The target is a bacterial Knr4/Smi1-like domain-containing protein, possibly a single domain of it: MDNKPPKKVVTNDASIDNAETKLGVKYPQILRDKLKEHNGFTWGFFERFYPVFDEEDKFHTFDDVVRENENPNGWKRALPEGFVAIADDGGGYALVLSTNKDGKVYHYNNDTGDVTLFAENDEELKKKLDEQDMEMEKIKSED

The starting binder is a nanobody (VHH): QVQLQESGGGLVQAGGSLRLSCAASGNISSSEPMGWYRQAPGKEREFVAAIGRKDVTNYADSVKGRFTISRDNAKNTVYLQMNSLKPEDTAVYYCASDESDYWGQGTQVTVSS

Predicted starting complex, target first:
């Protein structure tokens, strides 16, 4: 008999649209698709791509992308104007989107304040994050 | 998988206080949410409180202002301070984390009128 805590693993376009409207950004399609497969996920070195909010799953979505940026000590306080964080690595780096909706993903270093291009498009984003996943697996297997 | 052990329940008069603890068997990242659900007899298990990254918290409306969730990352322990308890808070309280695949036995809280 399955005695598991509830999990929220999917979302929908309406919830993603709402987050985009509140933040003034547009998710690349690949990230939108991944959120619909699993609302909040790990990819590459980034421990946490933030979920979008769902009132019916407060346990998993109270710490959503809007709240992570807009809390008093959230990313909005640290990021240059015009950028919104969508993921972090737990160690001071974030992936961010531009409010000019250019389809690109940027990398933010919280220690230096630098924003640099990470991926120009979905194909490059997937390649880089998948390569990071492979590097993580290599590190684990060297034990 | 991380295992969770609840403790601190008991019998208390209405208006009283209890502090629940949830000890985890291993390190849980401070980026992982932890929280509490409860289940009263004949009712569905319901969300009570959660704490996540940077100690951001969320509460069910029925407990806001009376319950406080906190975390001690050095001890891998989450706490639920329950004040101004009411008979309707009577339930088995369960700790939750996505790092744990199963509910534990929980801890019984009984609030007498």
């Amino acid at each position: 008999m399955d005695n598991k805590p509830p999990k929220k693993v999917v979302t929908n376009d309406a919830s993603i649209d709402n987050a985009e409207t509140k933040l003034g950004v547009k998710y690349p399609q690949i990230l939108r698709d991944k959120l619909k497969e699993h609302n909040g996920f790990t990819w590459g070195f980034f421990e946490r791509f933030y979920p979008v909010f769902d009132e019916e799953d407060k346990f998993h979505t109270f710490d959503d992308v809007v709240r992570e940026n807009e809390n008093p000590n959230g990313w909005k306080r640290a990021l240059p104007e015009g950028f919104v964080a969508i993921a972090d690595d737990g160690g001071g780096y974030a992936l961010v989107l531009s409010t000019n909706k250019d389809g690109k993903v940027y990398h933010y270093n919280n220690d230096t304040g630098d924003v640099t291009l990470f991926a120009e498009n979905d194909e490059e984003l997937k390649k880089k994050l998948d390569e990071q996943d492979m590097e993580m697996e290599k590190i684990k297997s060297e034990d | 998988q991380v295992q969770l052990q609840e403790s601190g329940g008991g019998l208390v008069q209405a208006g009283g206080s209890l502090r629940l603890s949830c000890a985890a068997s291993g390190n849980i990242s401070s980026s992982e949410p932890m929280g509490w659900y409860r289940q009263a007899p004949g009712k569905e298990r319901e969300f009570v409180a959660a704490i996540g990254r940077k100690d951001v918290t969320n509460y069910a409306d029925s407990v806001k202002g009376r319950f406080t969730i906190s975390r001690d990352n050095a001890k891998n322990t989450v706490y639920l301070q329950m004040n101004s308890l009411k008979p309707e808070d009577t339930a088995v309280y369960y700790c939750a984390s996505d790092e744990s695949d199963y509910w534990g036995q929980g801890t019984q809280v009984t609030v007498s009128s």

Residues are numbered sequentially along each chain, not by an antibody scheme. All structures and binding outcomes here are computational predictions, not measurements.

The site includes a helical stretch of the target bearing Lys58, Phe59 and His60, the loop residue Phe62, and charged residues such as Arg67 and Asp88. At the start, binder Pro33, Tyr37, Ala50, Val56, Asn58 and Ala96 lie against one or both phenylalanines. Binder Arg53 forms a salt bridge with target Asp88, binder Asp98 hydrogen-bonds to target His60, and binder Trp103 meets the target's N-terminus. Each trial is compared with the reference, the best design up to that point.

## Trial 1: Gly35Phe and Ala50Leu

Gly35Phe in CDR1, combined with Ala50Leu in CDR2, is predicted to diminish binding. In the reference, Gly35 grazes target Phe59, and Ala50 rests against target Phe59 and Phe62. The variant cannot be placed reliably. The added bulk may crowd these rings, but neither substitution can be blamed alone.

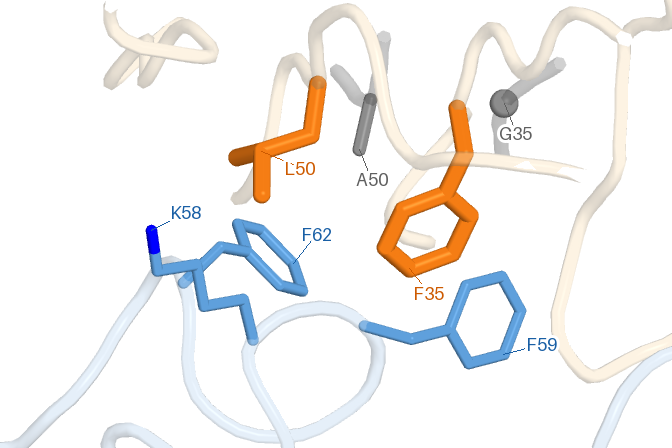
Gly35Phe and Ala50Leu near target Lys58, Phe59 and Phe62, with old side chains gray, new ones orange and target residues blue. These views use one predicted model apiece and draw its polar contacts as dashes; only those that persist from model to model count as bonds in the text.

## Trial 2: Ser97Leu

With Ser97Leu in CDR3, the modelled interface deteriorates. The serine makes only marginal contact with target Phe59, and the leucine variant has no dependable binding pose. Leucine can pair well with an aromatic ring, but may lack room here.

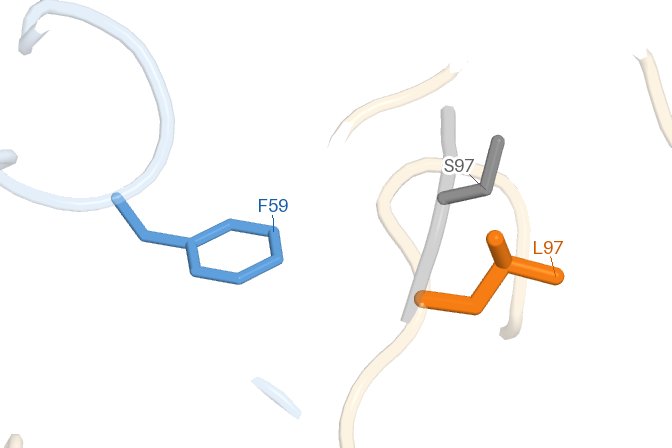
Ser97Leu beside target Phe59.

## Trial 3: Ile51Leu

Ile51Leu in CDR2 leaves predicted binding essentially unchanged. Both isomers merely brush target Phe62, and binder Tyr37 loses contact with target Pro6 at no evident cost. The reference keeps isoleucine.

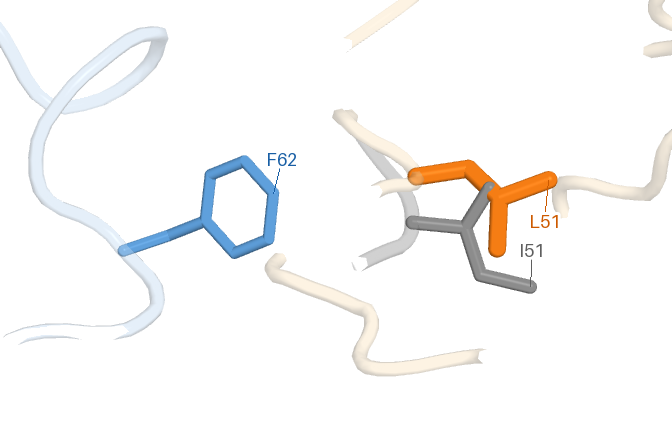
Ile51Leu beside target Phe62.

## Trial 4: Gly52Glu

Gly52Glu in CDR2 is predicted to be deleterious. The glycine sits at the edge of target Phe62, and the variant's placement is uncertain. A long, acidic side chain may fit poorly between that ring and the nearby target Asp63.

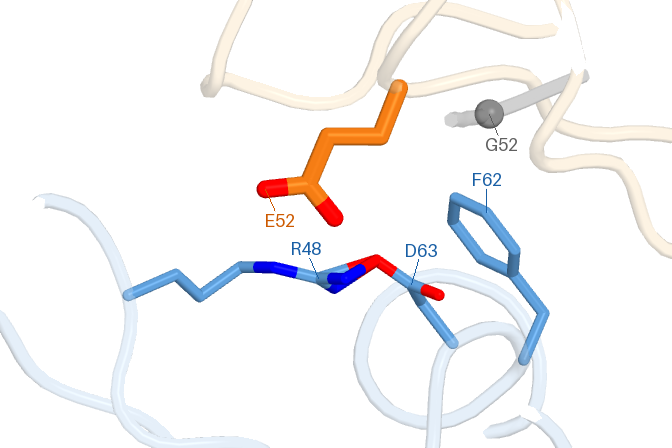
Gly52Glu with target Arg48, Phe62 and Asp63.

## Trial 5: Asn58Glu

The CDR2 substitution Asn58Glu is predicted to bind far more tightly. Glutamate retains the asparagine's contact with target Phe62, lies along target Lys58, and forms salt bridges with both that lysine and target Arg67. Elsewhere, binder Arg53 gains a salt bridge with target Glu68, while binder Tyr37 leaves target Pro6. Matching an acid to this basic patch probably explains the gain. This design becomes the reference.

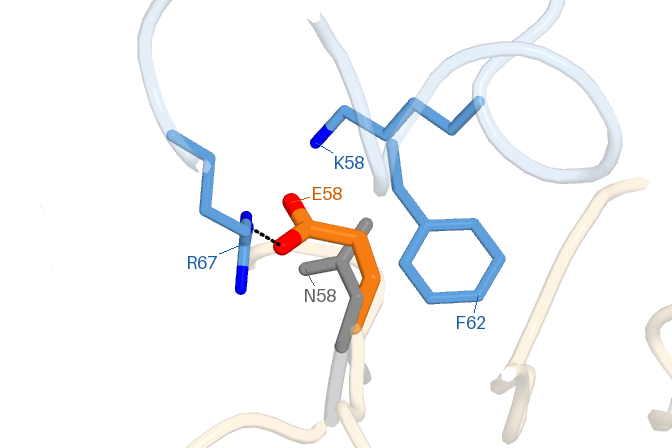
Asn58Glu with target Lys58, Phe62 and Arg67.

## Trial 6: Val56Ile and Glu58Asp

When Val56Ile and Glu58Asp are combined in CDR2, predicted binding is sharply reduced. In the reference, Val56 contacts target Phe62 and Arg67, and Glu58 pairs with target Lys58 and Arg67. No trustworthy pose emerges for the variant. Aspartate keeps the charge but may be too short to reach these partners, although the larger isoleucine could also be responsible.

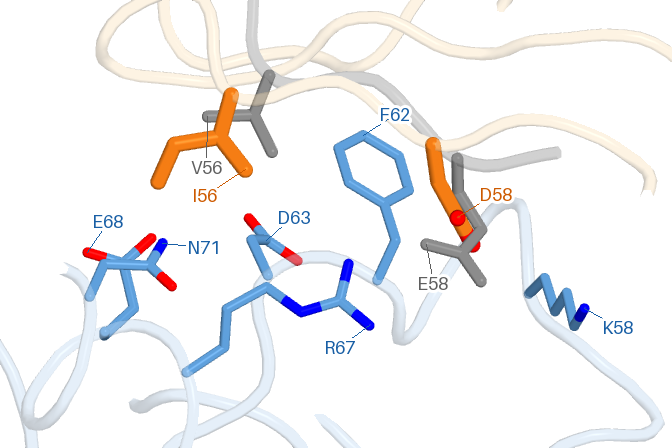
Val56Ile and Glu58Asp with target Lys58, Phe62, Arg67 and Glu68.

## Trial 7: Asp98Leu

Asp98Leu in CDR3 is predicted to be strongly deleterious. The aspartate hydrogen-bonds to target His60, which a leucine side chain cannot do. This suggests a preference for a polar residue, but the variant's pose is too uncertain to establish the cause.

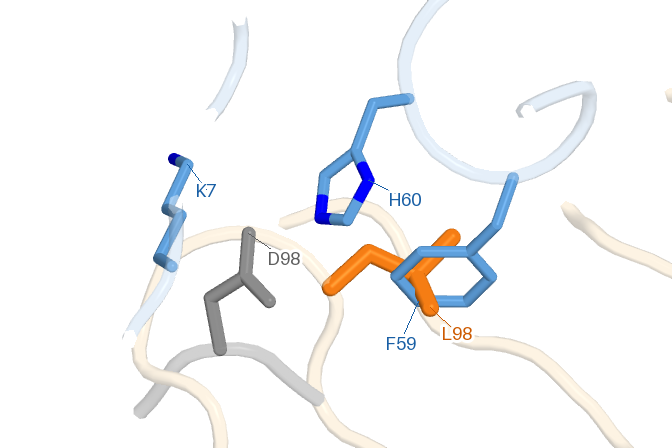
Asp98Leu near target Lys7, Phe59 and His60, with the variant laid onto the earlier design's pose.

## Trial 8: Pro33Arg and Gly52Ala

With Pro33Arg in CDR1 and Gly52Ala in CDR2, the modelled interface improves. Arginine preserves the proline's contacts with target Phe59 and Phe62, extends along target His60 and Asp63, hydrogen-bonds to the His60 backbone and forms a salt bridge with Asp63. Alanine adds a methyl group that turns a glancing contact with target Phe62 into close packing.

These gains appear to outweigh the approach of binder Arg33 to the like-charged target Arg48, and the loss of contacts from binder Val56 to target Arg67 and binder Asp98 to target His60. The substitutions' separate contributions are unresolved, and both enter the reference.

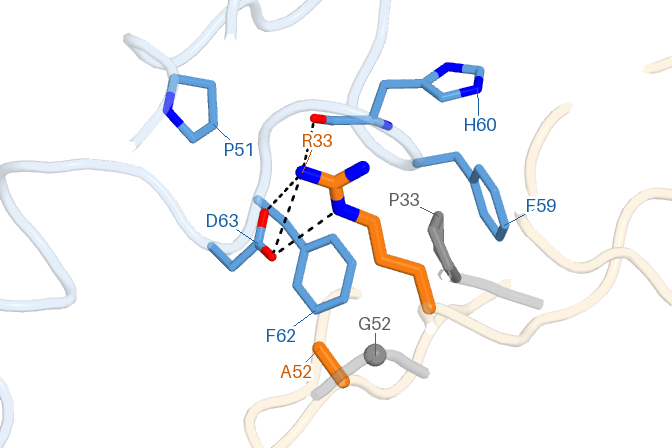
Pro33Arg and Gly52Ala with target Phe59, His60, Phe62 and Asp63.

## Trial 9: Gly35Tyr

Gly35Tyr in CDR1 is predicted to bind much more weakly. Where glycine skims target Phe59, tyrosine lies against target His60. Binder Arg33 and Tyr37 both lose Phe59, and binder Phe47 loses target Lys58. New CDR2 contacts with target Asp63, Arg67 and Glu68 do not compensate. The ring probably pushes the target helix out of position, consistent with the earlier Phe35-containing variant.

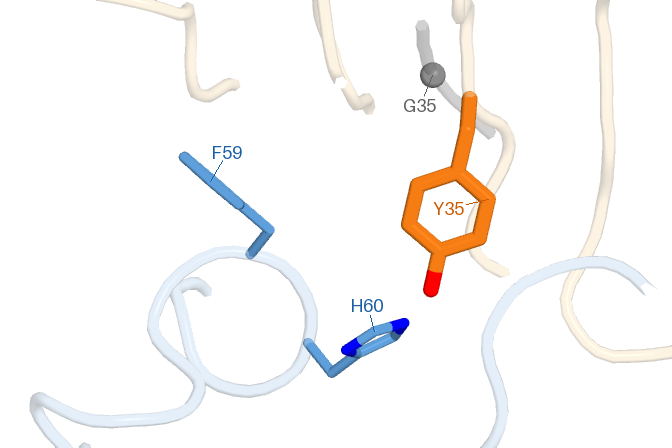
Gly35Tyr beside target Phe59 and His60.

## Trial 10: Glu58Ala

Predicted binding is reduced by Glu58Ala in CDR2. Alanine still touches target Phe62 but gives up the salt bridges with target Lys58 and Arg67. Among other shifts, binder Arg53 loses target Glu68 and binder Tyr59 loses a backbone hydrogen bond to target Lys58. Nonpolar contact alone seems insufficient here, so the reference retains glutamate.

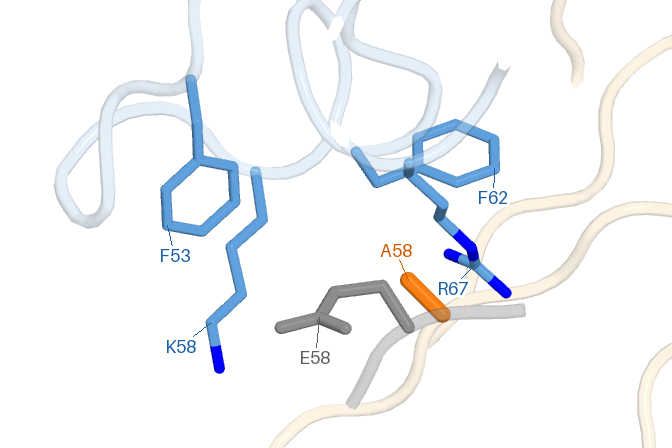
Glu58Ala with target Lys58, Phe62 and Arg67.

## Trial 11: Val56Arg

Val56Arg in CDR2 is predicted to boost binding. Arginine lies against target Phe62, as valine does, and adds a salt bridge with target Glu68. Binder Lys54 also pairs with Glu68, and binder Arg53 with target Glu47. Binder Arg33 shifts its hydrogen bond from the backbone of target His60 to that of Phe59, and no longer packs against target Phe62 or Asp63. A long, basic side chain appears to serve both the ring and the acid beyond it. The variant becomes the reference.

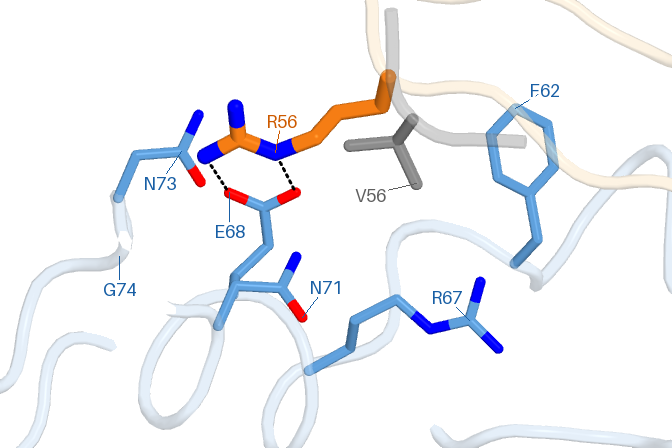
Val56Arg with target Phe62, Arg67, Glu68 and Asn71.

## Trial 12: Arg56Ser

The modelled interface deteriorates with Arg56Ser in CDR2. Serine only grazes target Phe62, Arg67 and Asn71, and the salt bridge with target Glu68 disappears. So do those from binder Arg53 to target Glu47 and binder Lys54 to target Glu68. This supports a role for both length and charge at binder position 56.

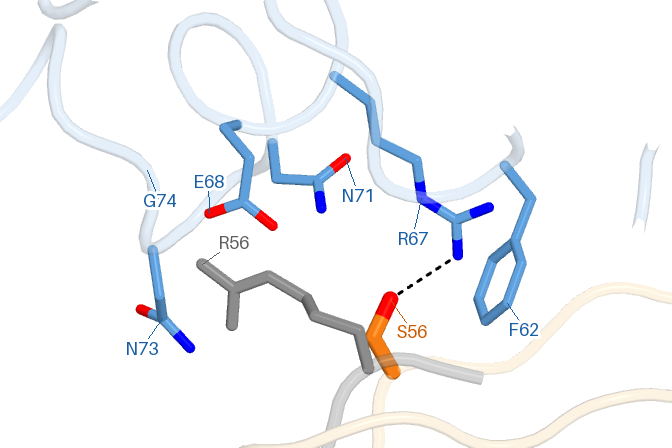
Arg56Ser with target Phe62, Arg67, Glu68 and Asn71.

## Trial 13: Arg53Lys and Tyr102Leu

Together, Arg53Lys in CDR2 and Tyr102Leu in CDR3 are predicted to diminish binding. Arg53 lies along target Glu47 and Arg48 and forms salt bridges with target Glu47 and Asp88, whereas lysine keeps only the Glu47 bridge. Tyrosine and leucine at position 102 both just brush the target's N-terminus. Losing arginine's broad charged group is the likelier cause, though this pair does not isolate it.

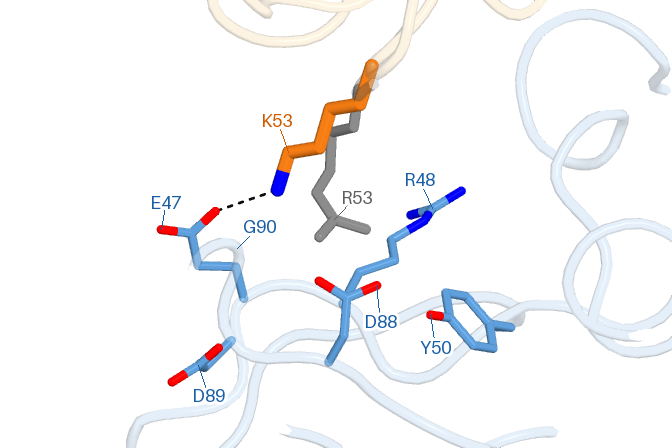
Arg53Lys with target Glu47, Arg48, Tyr50 and Asp88.

## Trial 14: Tyr102Lys

Tyr102Lys in CDR3 is predicted to be neutral. Faint contacts with target Asp2, Asn3 and Lys4 shrink to Asn3 alone, suggesting that the tyrosine contributes little. The reference is retained.

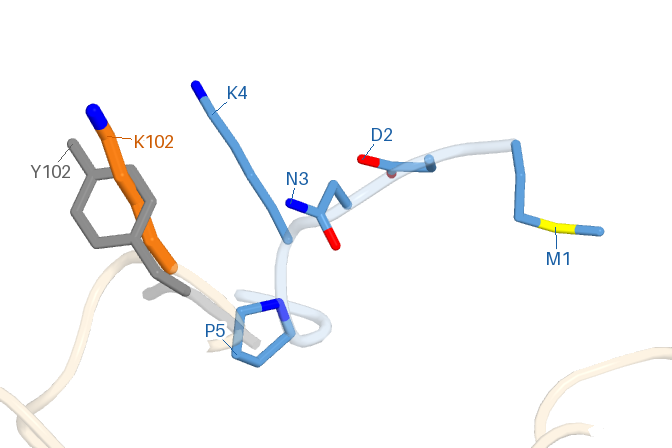
Tyr102Lys near target Asp2, Asn3 and Lys4.

## Trial 15: Ser31Pro

Predicted binding is about the same after Ser31Pro in CDR1. Serine just reaches target Glu47, and proline has no persistent partner. Contacts from binder Lys54 to target Glu68 and binder Asp98 to target His60, both present in this reference, also lapse, so neither seems essential. The substitution is not carried forward.

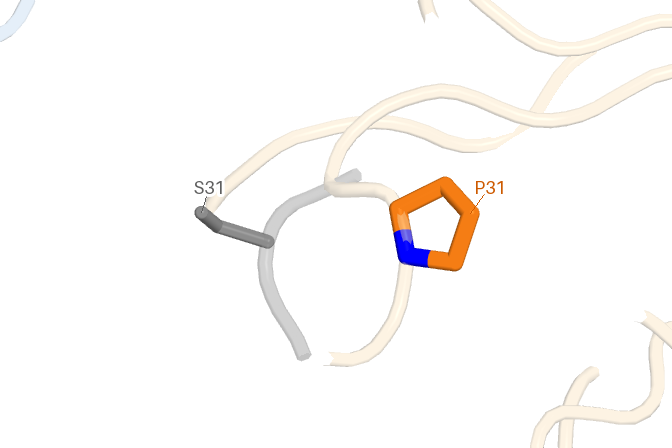
Ser31Pro, with the old binder laid onto the new pose and no target residue close enough to draw.

## Trial 16: Arg53Met

Arg53Met in CDR2 is predicted to bind more weakly. Methionine preserves the packing against target Glu47 and Arg48 but cannot form the salt bridges with target Glu47 and Asp88. Binder Lys54 also loses target Glu68, while binder Thr57 gains a backbone hydrogen bond to target Arg67. With packing preserved, the lost charge is the probable cause.

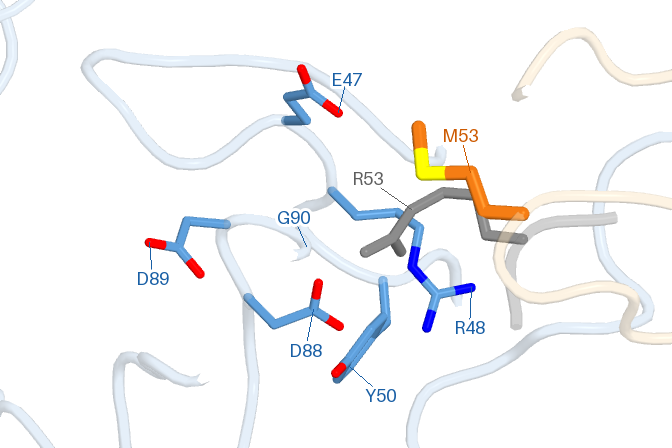
Arg53Met with target Glu47, Arg48, Tyr50 and Asp88.

## Final design

The best design is that of trial 11, carrying Pro33Arg, Gly52Ala, Val56Arg and Asn58Glu. It is predicted to bind far more tightly than the start, and its interface is modelled with confidence.

Final sequence: QVQLQESGGGLVQAGGSLRLSCAASGNISSSERMGWYRQAPGKEREFVAAIARKDRTEYADSVKGRFTISRDNAKNTVYLQMNSLKPEDTAVYYCASDESDYWGQGTQVTVSS

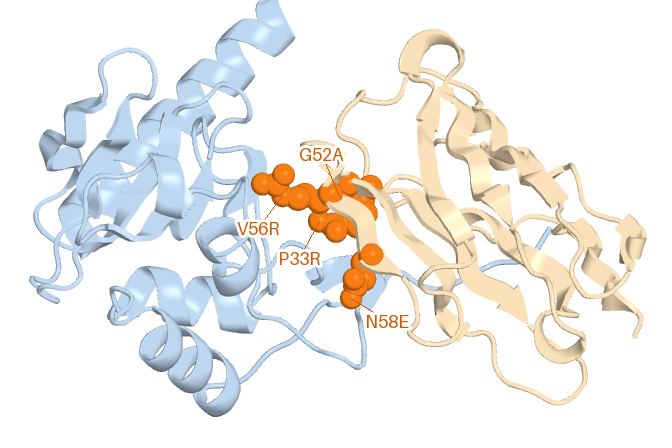
The final complex, with the target pale blue, the binder pale orange and side chains that differ from the start as orange spheres.

## What the predictions favor

The predictions favor close packing around target Phe59 and Phe62, surrounded by complementary charges. Near the rings, the binder does best with small residues: Gly35, Ala50, Ala52 and Ser97. Further out, long charged side chains are preferred. Binder Glu58, associated with the largest gain, faces target Lys58 and Arg67, binder Arg56 reaches target Glu68, and binder Arg53 spans target Glu47 and Asp88. Binder Arg33 pairs with target Asp63, although its benefit is seen only alongside Ala52. Aspartate is preferred to leucine at binder position 98, beside target His60.

Binder positions 31, 51 and 102 tolerate the single substitutions tried. The predictions argue against added bulk near Phe59, glutamate at binder position 52, and shortening or neutralizing the charged side chains at binder positions 53, 56 and 58.